The target is a DUF3343 domain-containing protein from a Clostridiaceae bacterium.

Target sequence: MKTYLITFSQTSQAIRGEGLLLDRGLSVKVIPLPSQIGAGCGICFRIQASELEEAGHCLREAGIEDIGIYEKTPKGYKEIER

Starting antibody Fv, numbered sequentially along each chain: VH: QVQLQESGPGLVKPSETLSLTCTVSGGSISSGYYEWGWIRQPPGKGLEWIGSIDGKSFTDYNPSLKSRVTISVDTSKNQFSLKMNSMTAADTAVYYCARLLRITVIIILLGAGNPFDYWGQGTLVTVSS VL: QSALTQPPSVSGAPGQRVAISCTGSSANFGAGFSVHWYQQLPRTAPKLLIYGNDKRPSGVPDRFSGSQSGTSASLVITGLQPEDEADYFCQSYDNNIELVVFGTGTKVTVL

Predicted starting complex, target first:
Amino acid sequence: MKTYLITFSQTSQAIRGEGLLLDRGLSVKVIPLPSQIGAGCGICFRIQASELEEAGHCLREAGIEDIGIYEKTPKGYKEIER
Amino acid sequence: QVQLQESGPGLVKPSETLSLTCTVSGGSISSGYYEWGWIRQPPGKGLEWIGSIDGKSFTDYNPSLKSRVTISVDTSKNQFSLKMNSMTAADTAVYYCARLLRITVIIILLGAGNPFDYWGQGTLVTVSS
Amino acid sequence: QSALTQPPSVSGAPGQRVAISCTGSSANFGAGFSVHWYQQLPRTAPKLLIYGNDKRPSGVPDRFSGSQSGTSASLVITGLQPEDEADYFCQSYDNNIELVVFGTGTKVTVL
Repeated sequence: MKTYLITFSQTSQAIRGEGLLLDRGLSVKVIPLPSQIGAGCGICFRIQASELEEAGHCLREAGIEDIGIYEKTPKGYKEIER
Repeated sequence: QVQLQESGPGLVKPSETLSLTCTVSGGSISSGYYEWGWIRQPPGKGLEWIGSIDGKSFTDYNPSLKSRVTISVDTSKNQFSLKMNSMTAADTAVYYCARLLRITVIIILLGAGNPFDYWGQGTLVTVSS
Repeated sequence: QSALTQPPSVSGAPGQRVAISCTGSSANFGAGFSVHWYQQLPRTAPKLLIYGNDKRPSGVPDRFSGSQSGTSASLVITGLQPEDEADYFCQSYDNNIELVVFGTGTKVTVL
């Protein structure tokens, strides 16, 4: 199953975002931001493809709108529009 | 206190499938704070991670084993399981199940990481004809 | 197949200090992933000894300490005791291939 990364501009958003997604019963795997991804806070989430839409909606409803979403590829990461 | 116990056959014939179960007691396998892993150790050798699963079936596998490994969770029995296809003599090892602390944002900020904090006793699986 | 590099063995007399190195890479230590250490007594399961580079779980004596800098980590045992004779493994994570990696293992011999 494909996994995706959700990135944050600020660490406080990652802290809040984690709580929100876990309260929705979503699986969140927290990792350091890969160096291939540019600026942003040093924390991101690995999310299963089946939960990505719900995760993105949950964060945006809470006012966390400046997130990045990336698909892991064999050559690195590709930012996607969601 | 949480305890983990492996169960399954100690002898498997070449080309057949290994099936092991880990029973968790003293804690819930569906806890959002933990993940559950399988690790093996050939006699006299080092440790090799096979894969891990959480209570919602989010799985990770060792890339070198991924094509023949399936890990699953049964929350009603408080158990998680390992299936490994196409066994060979090279797969003879002690198989451990272990608990893994889920990494949170706070845990990363504190530098604590993601250790295996409780291990089962291990079960020797021999692959022999 | 990726593994963290450890010396195969170290030895010391009772009361002495021994150090075990664990060499990683930019994909684990340089990527911000912590090092954990396990003690494996003969014919037993591994036991968590140090986590998060330098933290001891409850019940682990303070003569065991850990550190990490750059792509290298170290486990130090001071006041070496006969019961410390065991195999020691470091462990981290390789984010590029999503792999939990263990060290090659170090046998500590007392005396």

All structures and outcomes here are computed predictions, with no experiment behind them.

## Variant 1: VH I103K

Q: VH I103, in CDR-H3, rests against target V30. Is a mutation to lysine worth making?

A: Probably not; binding is predicted to fall. The antibody shifts, K103 lies against target L22, and VH F58 loses target T3, K29 and R46. A charged residue may be a poor neighbor for hydrophobic V30.

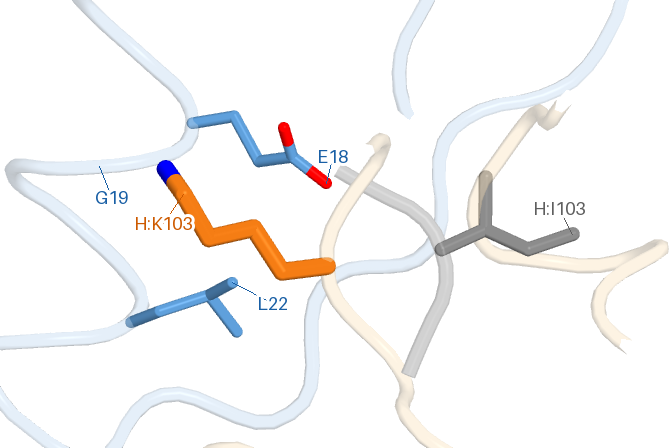
VH I103K near target E18, G19 and L22, with the old binder overlaid on the new pose (old side chain gray, new orange, target blue). These views use one predicted model apiece and draw its polar contacts as dashes; the description keeps to bonds found in a majority of the models.

## Variant 2: VH E35G

Q: VH E35, in CDR-H1, lies along target K29 and forms a salt bridge with it. Does glycine here impair binding?

A: Yes, in the prediction. The complex cannot be placed reliably, so new contacts are unknown. Glycine has no charge to offer K29, which is the likely cost.

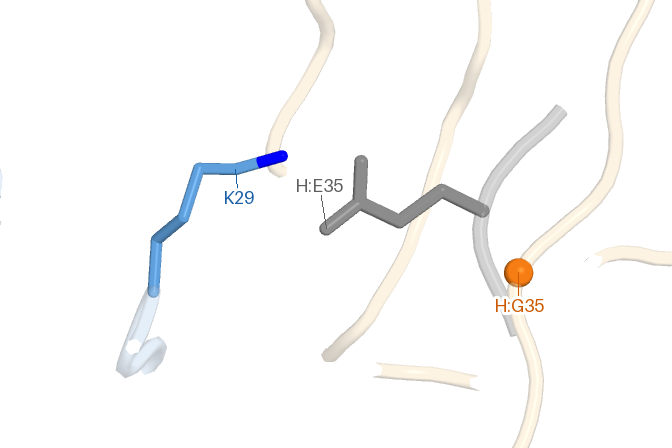
VH E35G with target K29.

## Variant 3: VH E35D

Q: Aspartate shortens the same partner of target K29 by one carbon. Does VH E35D lose affinity?

A: No, predicted affinity is about preserved. D35 keeps the salt bridge, suggesting that charge matters more than length, although VH R102 loses its target contacts. The starting design remains the current lead.

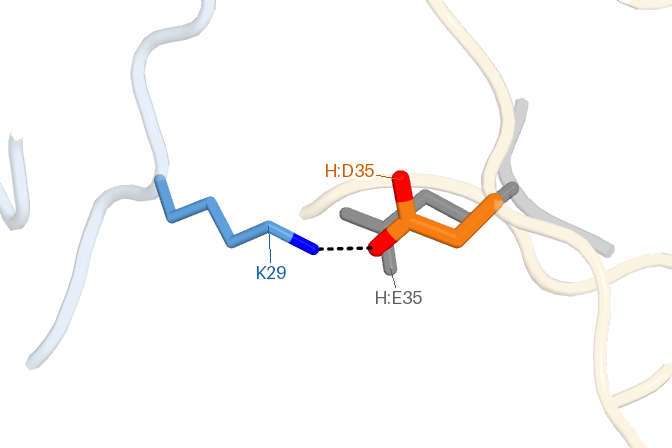
VH E35D beside target K29.

## Variant 4: VH R102V

Q: VH R102, in CDR-H3, forms a salt bridge with target E18, leans on L22 and hydrogen-bonds to the V28 backbone. Is the valine variant a stronger binder or a weaker one?

A: A weaker one, by prediction. V102 makes no lasting target contact. It probably lacks both the reach and the charged tip that let arginine span helix and loop.

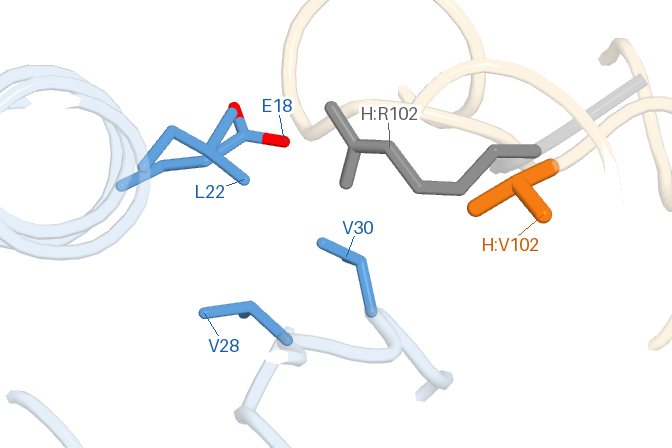
VH R102V with target E18, L22, V28 and V30.

## Variant 5: VH E35P

Q: Is it worth trading VH E35, with its salt bridge to target K29, for proline?

A: Probably not; predicted binding drops sharply, and no trustworthy pose emerges. Like glycine, proline removes the charge. Its ring may also distort the VH backbone, which could explain the larger loss.

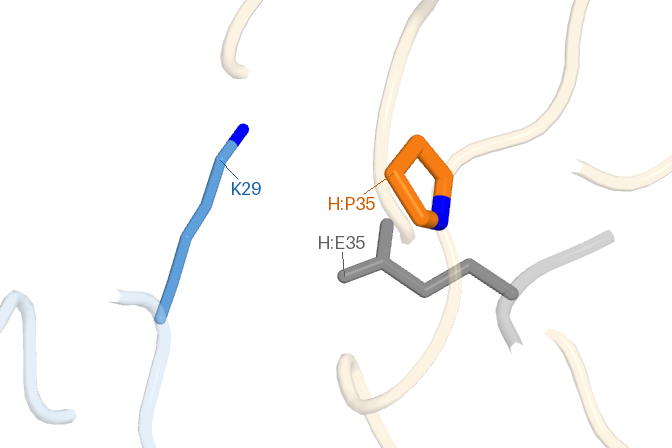
VH E35P with target K29.

## Variant 6: VH L109R

Q: VH L109, in CDR-H3, touches target T11 on a helix. Is binding impaired by arginine here?

A: Yes, modelled binding is impaired. R109 only grazes target I43, while VH V105 loses target A14 and F45, and VH I108 loses V30. The long, charged side chain seems to unsettle the loop's hydrophobic fit.

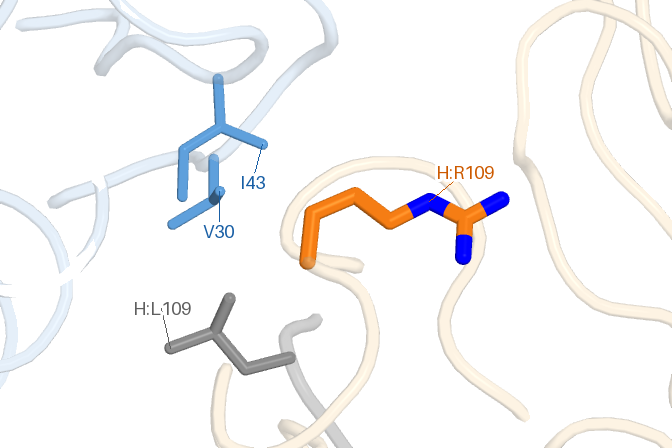
VH L109R near target V30 and I43, with the old binder overlaid on the new pose.

## Variant 7: VH T59A

Q: VH T59, in CDR-H2, just brushes target K29. Does the alanine variant lose affinity?

A: No, it gains predicted affinity and becomes the current lead. A59 touches K29 just as lightly, and VL E98 now nestles against target R46. These contacts do not clearly explain the gain.

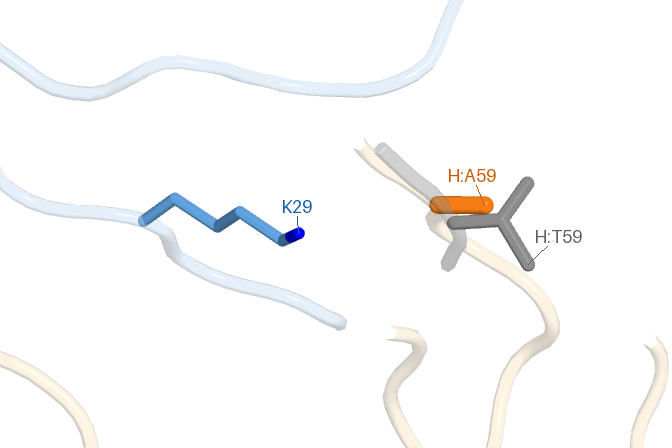
VH T59A beside target K29.

## Variant 8: VH T104I

Q: In the current lead, VH T104 of CDR-H3 lightly touches target E18 and V30. Does isoleucine make a stronger binder or a weaker one?

A: A weaker one is predicted. I104 presses against E18, but VH R102 loses its salt bridge to E18 and its contact with L22, and VH I108 leaves target P32. Extra bulk may displace more useful neighbors.

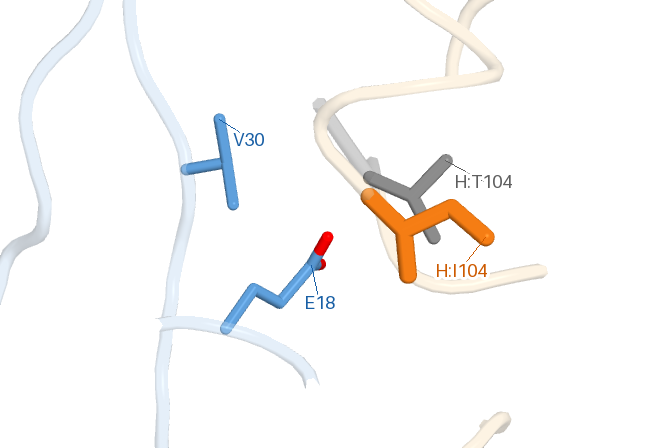
VH T104I with target E18 and V30.

## Variant 9: VH D60A

Q: VH D60, in CDR-H2, forms salt bridges with target K29 and R46. Is alanine worth trying?

A: Probably not; a large fall in binding is predicted, and the antibody's placement becomes uncertain. Alanine can neither pair with these positive side chains nor cover them, so an anchor is probably lost.

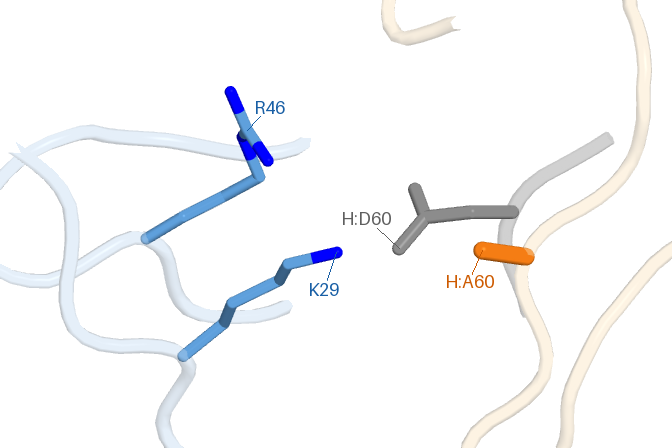
VH D60A with target K29 and R46.

## Variant 10: VH D54L

Q: VH D54, in CDR-H2, hydrogen-bonds to target S27 in a loop. Does leucine impair binding?

A: Not at all; predicted binding is enhanced, and this variant, which retains VH T59A, is now the current lead. L54 settles against target S27 and K29, and VH S57 gains hydrogen bonds to target Q48. Lysine has a long hydrocarbon stem, and covering it plausibly helps repay the lost hydrogen bond.

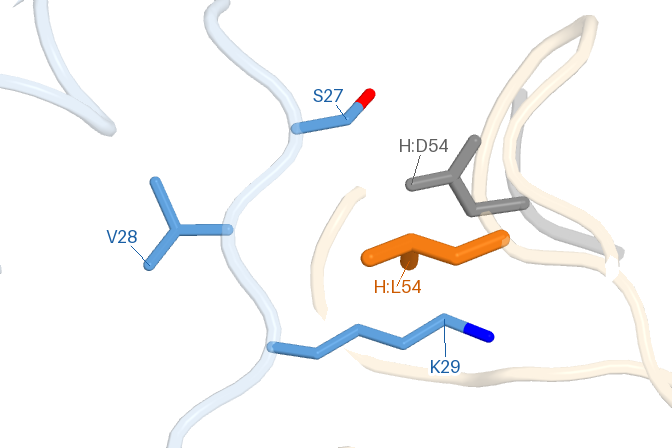
VH D54L with target S27, V28 and K29.

## Variant 11: VH F58M

Q: VH F58, in CDR-H2, contacts target T3, S27, K29, R46, I47 and Q48, and its backbone hydrogen-bonds to K29. Does the methionine variant lose affinity?

A: Yes, much of the predicted affinity is lost. M58 keeps only S27, I47 and Q48, and VH L54 slips off S27. A thin, flexible side chain apparently cannot replace a broad ring across these strands.

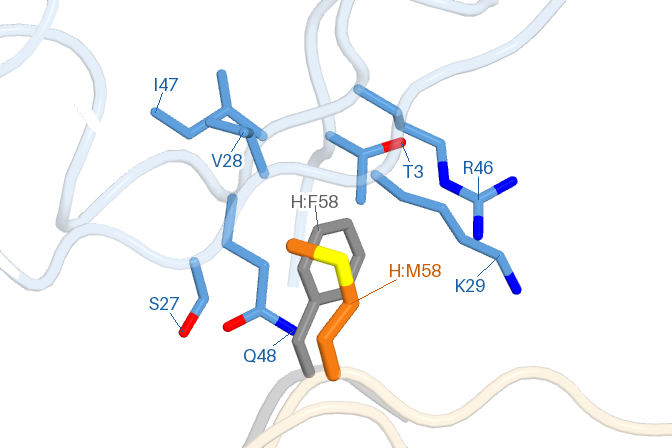
VH F58M among target T3, S27, V28, K29, R46, I47 and Q48.

## Variant 12: VH T104D

Q: VH T104 still sits at the edge of target E18 and V30. Is the aspartate variant a stronger binder than the current lead, or a weaker one?

A: Far weaker, in the model. The pose moves and D104 finds no stable partner. VH R102 loses target L22, and VH V105 loses A14 and I15. Repulsion from E18 is a likely cause, on top of the site's apparent sensitivity to side-chain shape.

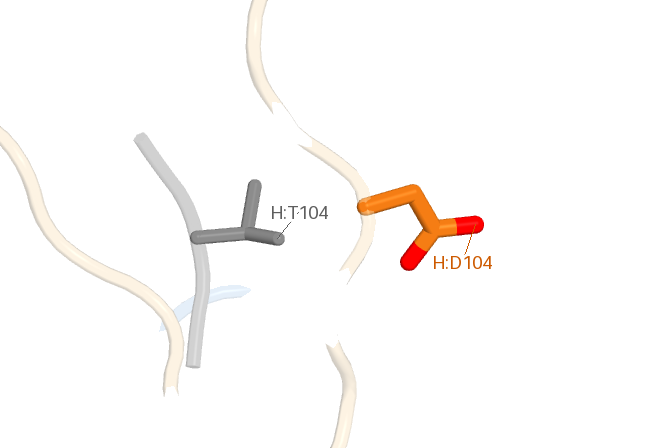
VH T104D with the old binder overlaid on the new pose and no target residue close enough to draw.

## Variant 13: VH L101P

Q: VH L101, in CDR-H3, has no consistent contact with the target. Is proline worth putting here?

A: Probably, yes. A gain in binding is predicted, and VH L101P joins T59A and D54L in the current lead. P101 makes no regular contact either, so the interface offers no explanation. Proline might stiffen the loop in a useful shape.

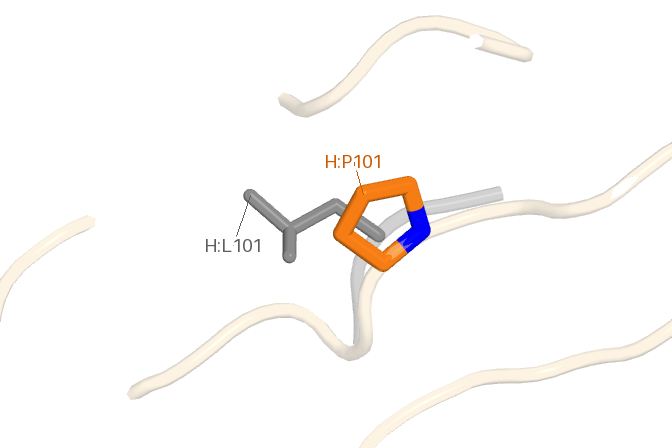
VH L101P, with no target residue close enough to draw.

## Variant 14: VH L54R

Q: VH L54 now lies against target S27, V28 and K29. Is binding impaired by arginine?

A: Yes, severely, according to the prediction. R54 hydrogen-bonds to the V28 backbone but gives up leucine's snug contacts. VH S57 loses its bonds to target Q48, and VH F58 loses T3. A positive charge near K29 probably suits this spot less than either leucine or the original aspartate.

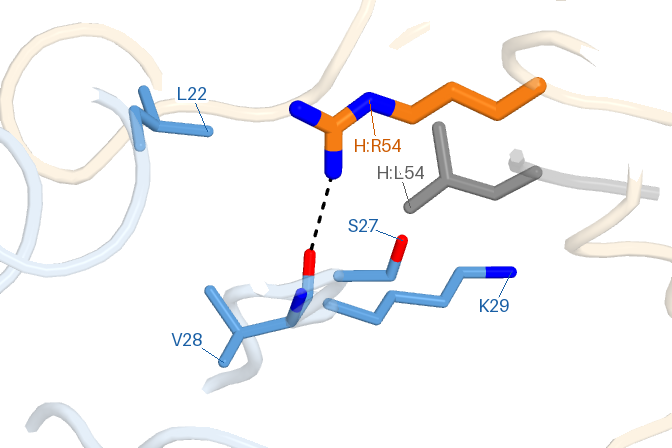
VH L54R with target L22, S27, V28 and K29.

## Variant 15: VH S57V

Q: VH S57, in CDR-H2, hydrogen-bonds to target Q48 through both backbone and side chain. Does the valine variant lose affinity?

A: Yes, computed affinity falls. V57 keeps only the backbone bond. The missing hydroxyl is the likely reason, and a new contact between VL N95 and target P32 does not compensate.

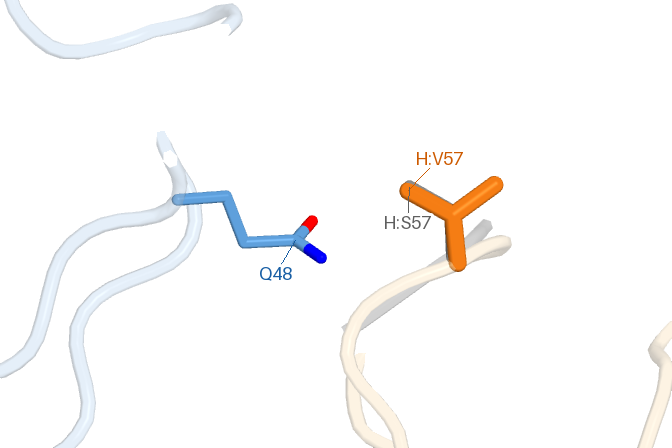
VH S57V beside target Q48.

## Variant 16: VH D60Y

Q: VH D60 still pairs with target K29 and R46. Does tyrosine give a stronger binder or a weaker one?

A: A weaker one is expected. Y60 lies against both residues without salt bridges, and VH F58 loses target I47 and its backbone bond to K29. The ring may recover part of what alanine gave up, but charge pairing seems to serve better.

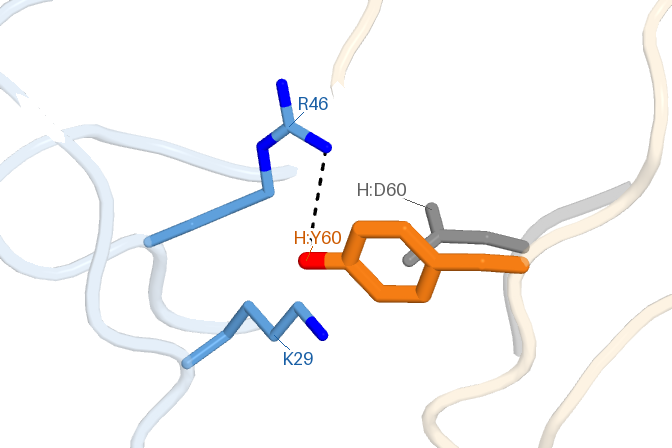
VH D60Y with target K29 and R46.

## What this target wants

The best design carries VH T59A, D54L and L101P. It is predicted to bind far better than the start, with a confidently modelled interface.

Final sequences: VH: QVQLQESGPGLVKPSETLSLTCTVSGGSISSGYYEWGWIRQPPGKGLEWIGSILGKSFADYNPSLKSRVTISVDTSKNQFSLKMNSMTAADTAVYYCARLPRITVIIILLGAGNPFDYWGQGTLVTVSS VL: QSALTQPPSVSGAPGQRVAISCTGSSANFGAGFSVHWYQQLPRTAPKLLIYGNDKRPSGVPDRFSGSQSGTSASLVITGLQPEDEADYFCQSYDNNIELVVFGTGTKVTVL

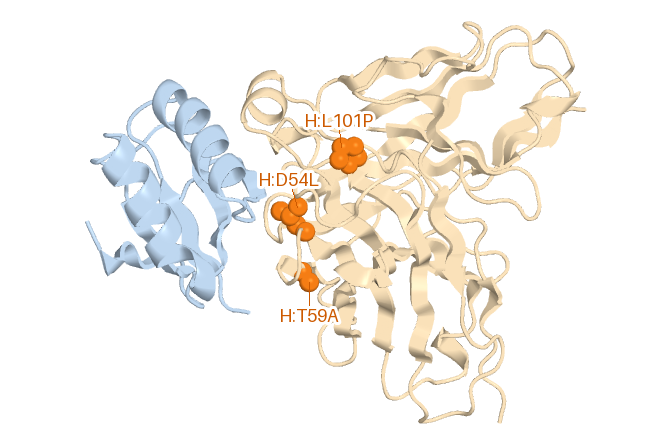
The final complex, with the target pale blue, the binder pale orange and side chains that differ from the start as orange spheres.

The predictions favor acidic partners for target K29 and R46: glutamate or aspartate at VH 35 and aspartate at VH 60, joined by VL E98 at R46. Nearby, they favor an aromatic ring at VH 58, leucine at VH 54 against target S27 to K29, and serine at VH 57 for Q48.

In CDR-H3, they favor arginine at VH 102 to reach target E18, L22 and V28. Hydrophobic VH V105, I106, I108 and L109 cover the patch around target I15, V30, P32 and I43, with VL F33 also at P32, though of these only L109 was varied. Alanine at VH 59 and proline at VH 101 help for reasons the contacts leave open.

The predictions argue against removing the acids at VH 35 and 60, placing positive charge at VH 54, 103 or 109, and adding bulk or negative charge at VH 104. A new contact is a poor bargain when neighboring residues lose theirs.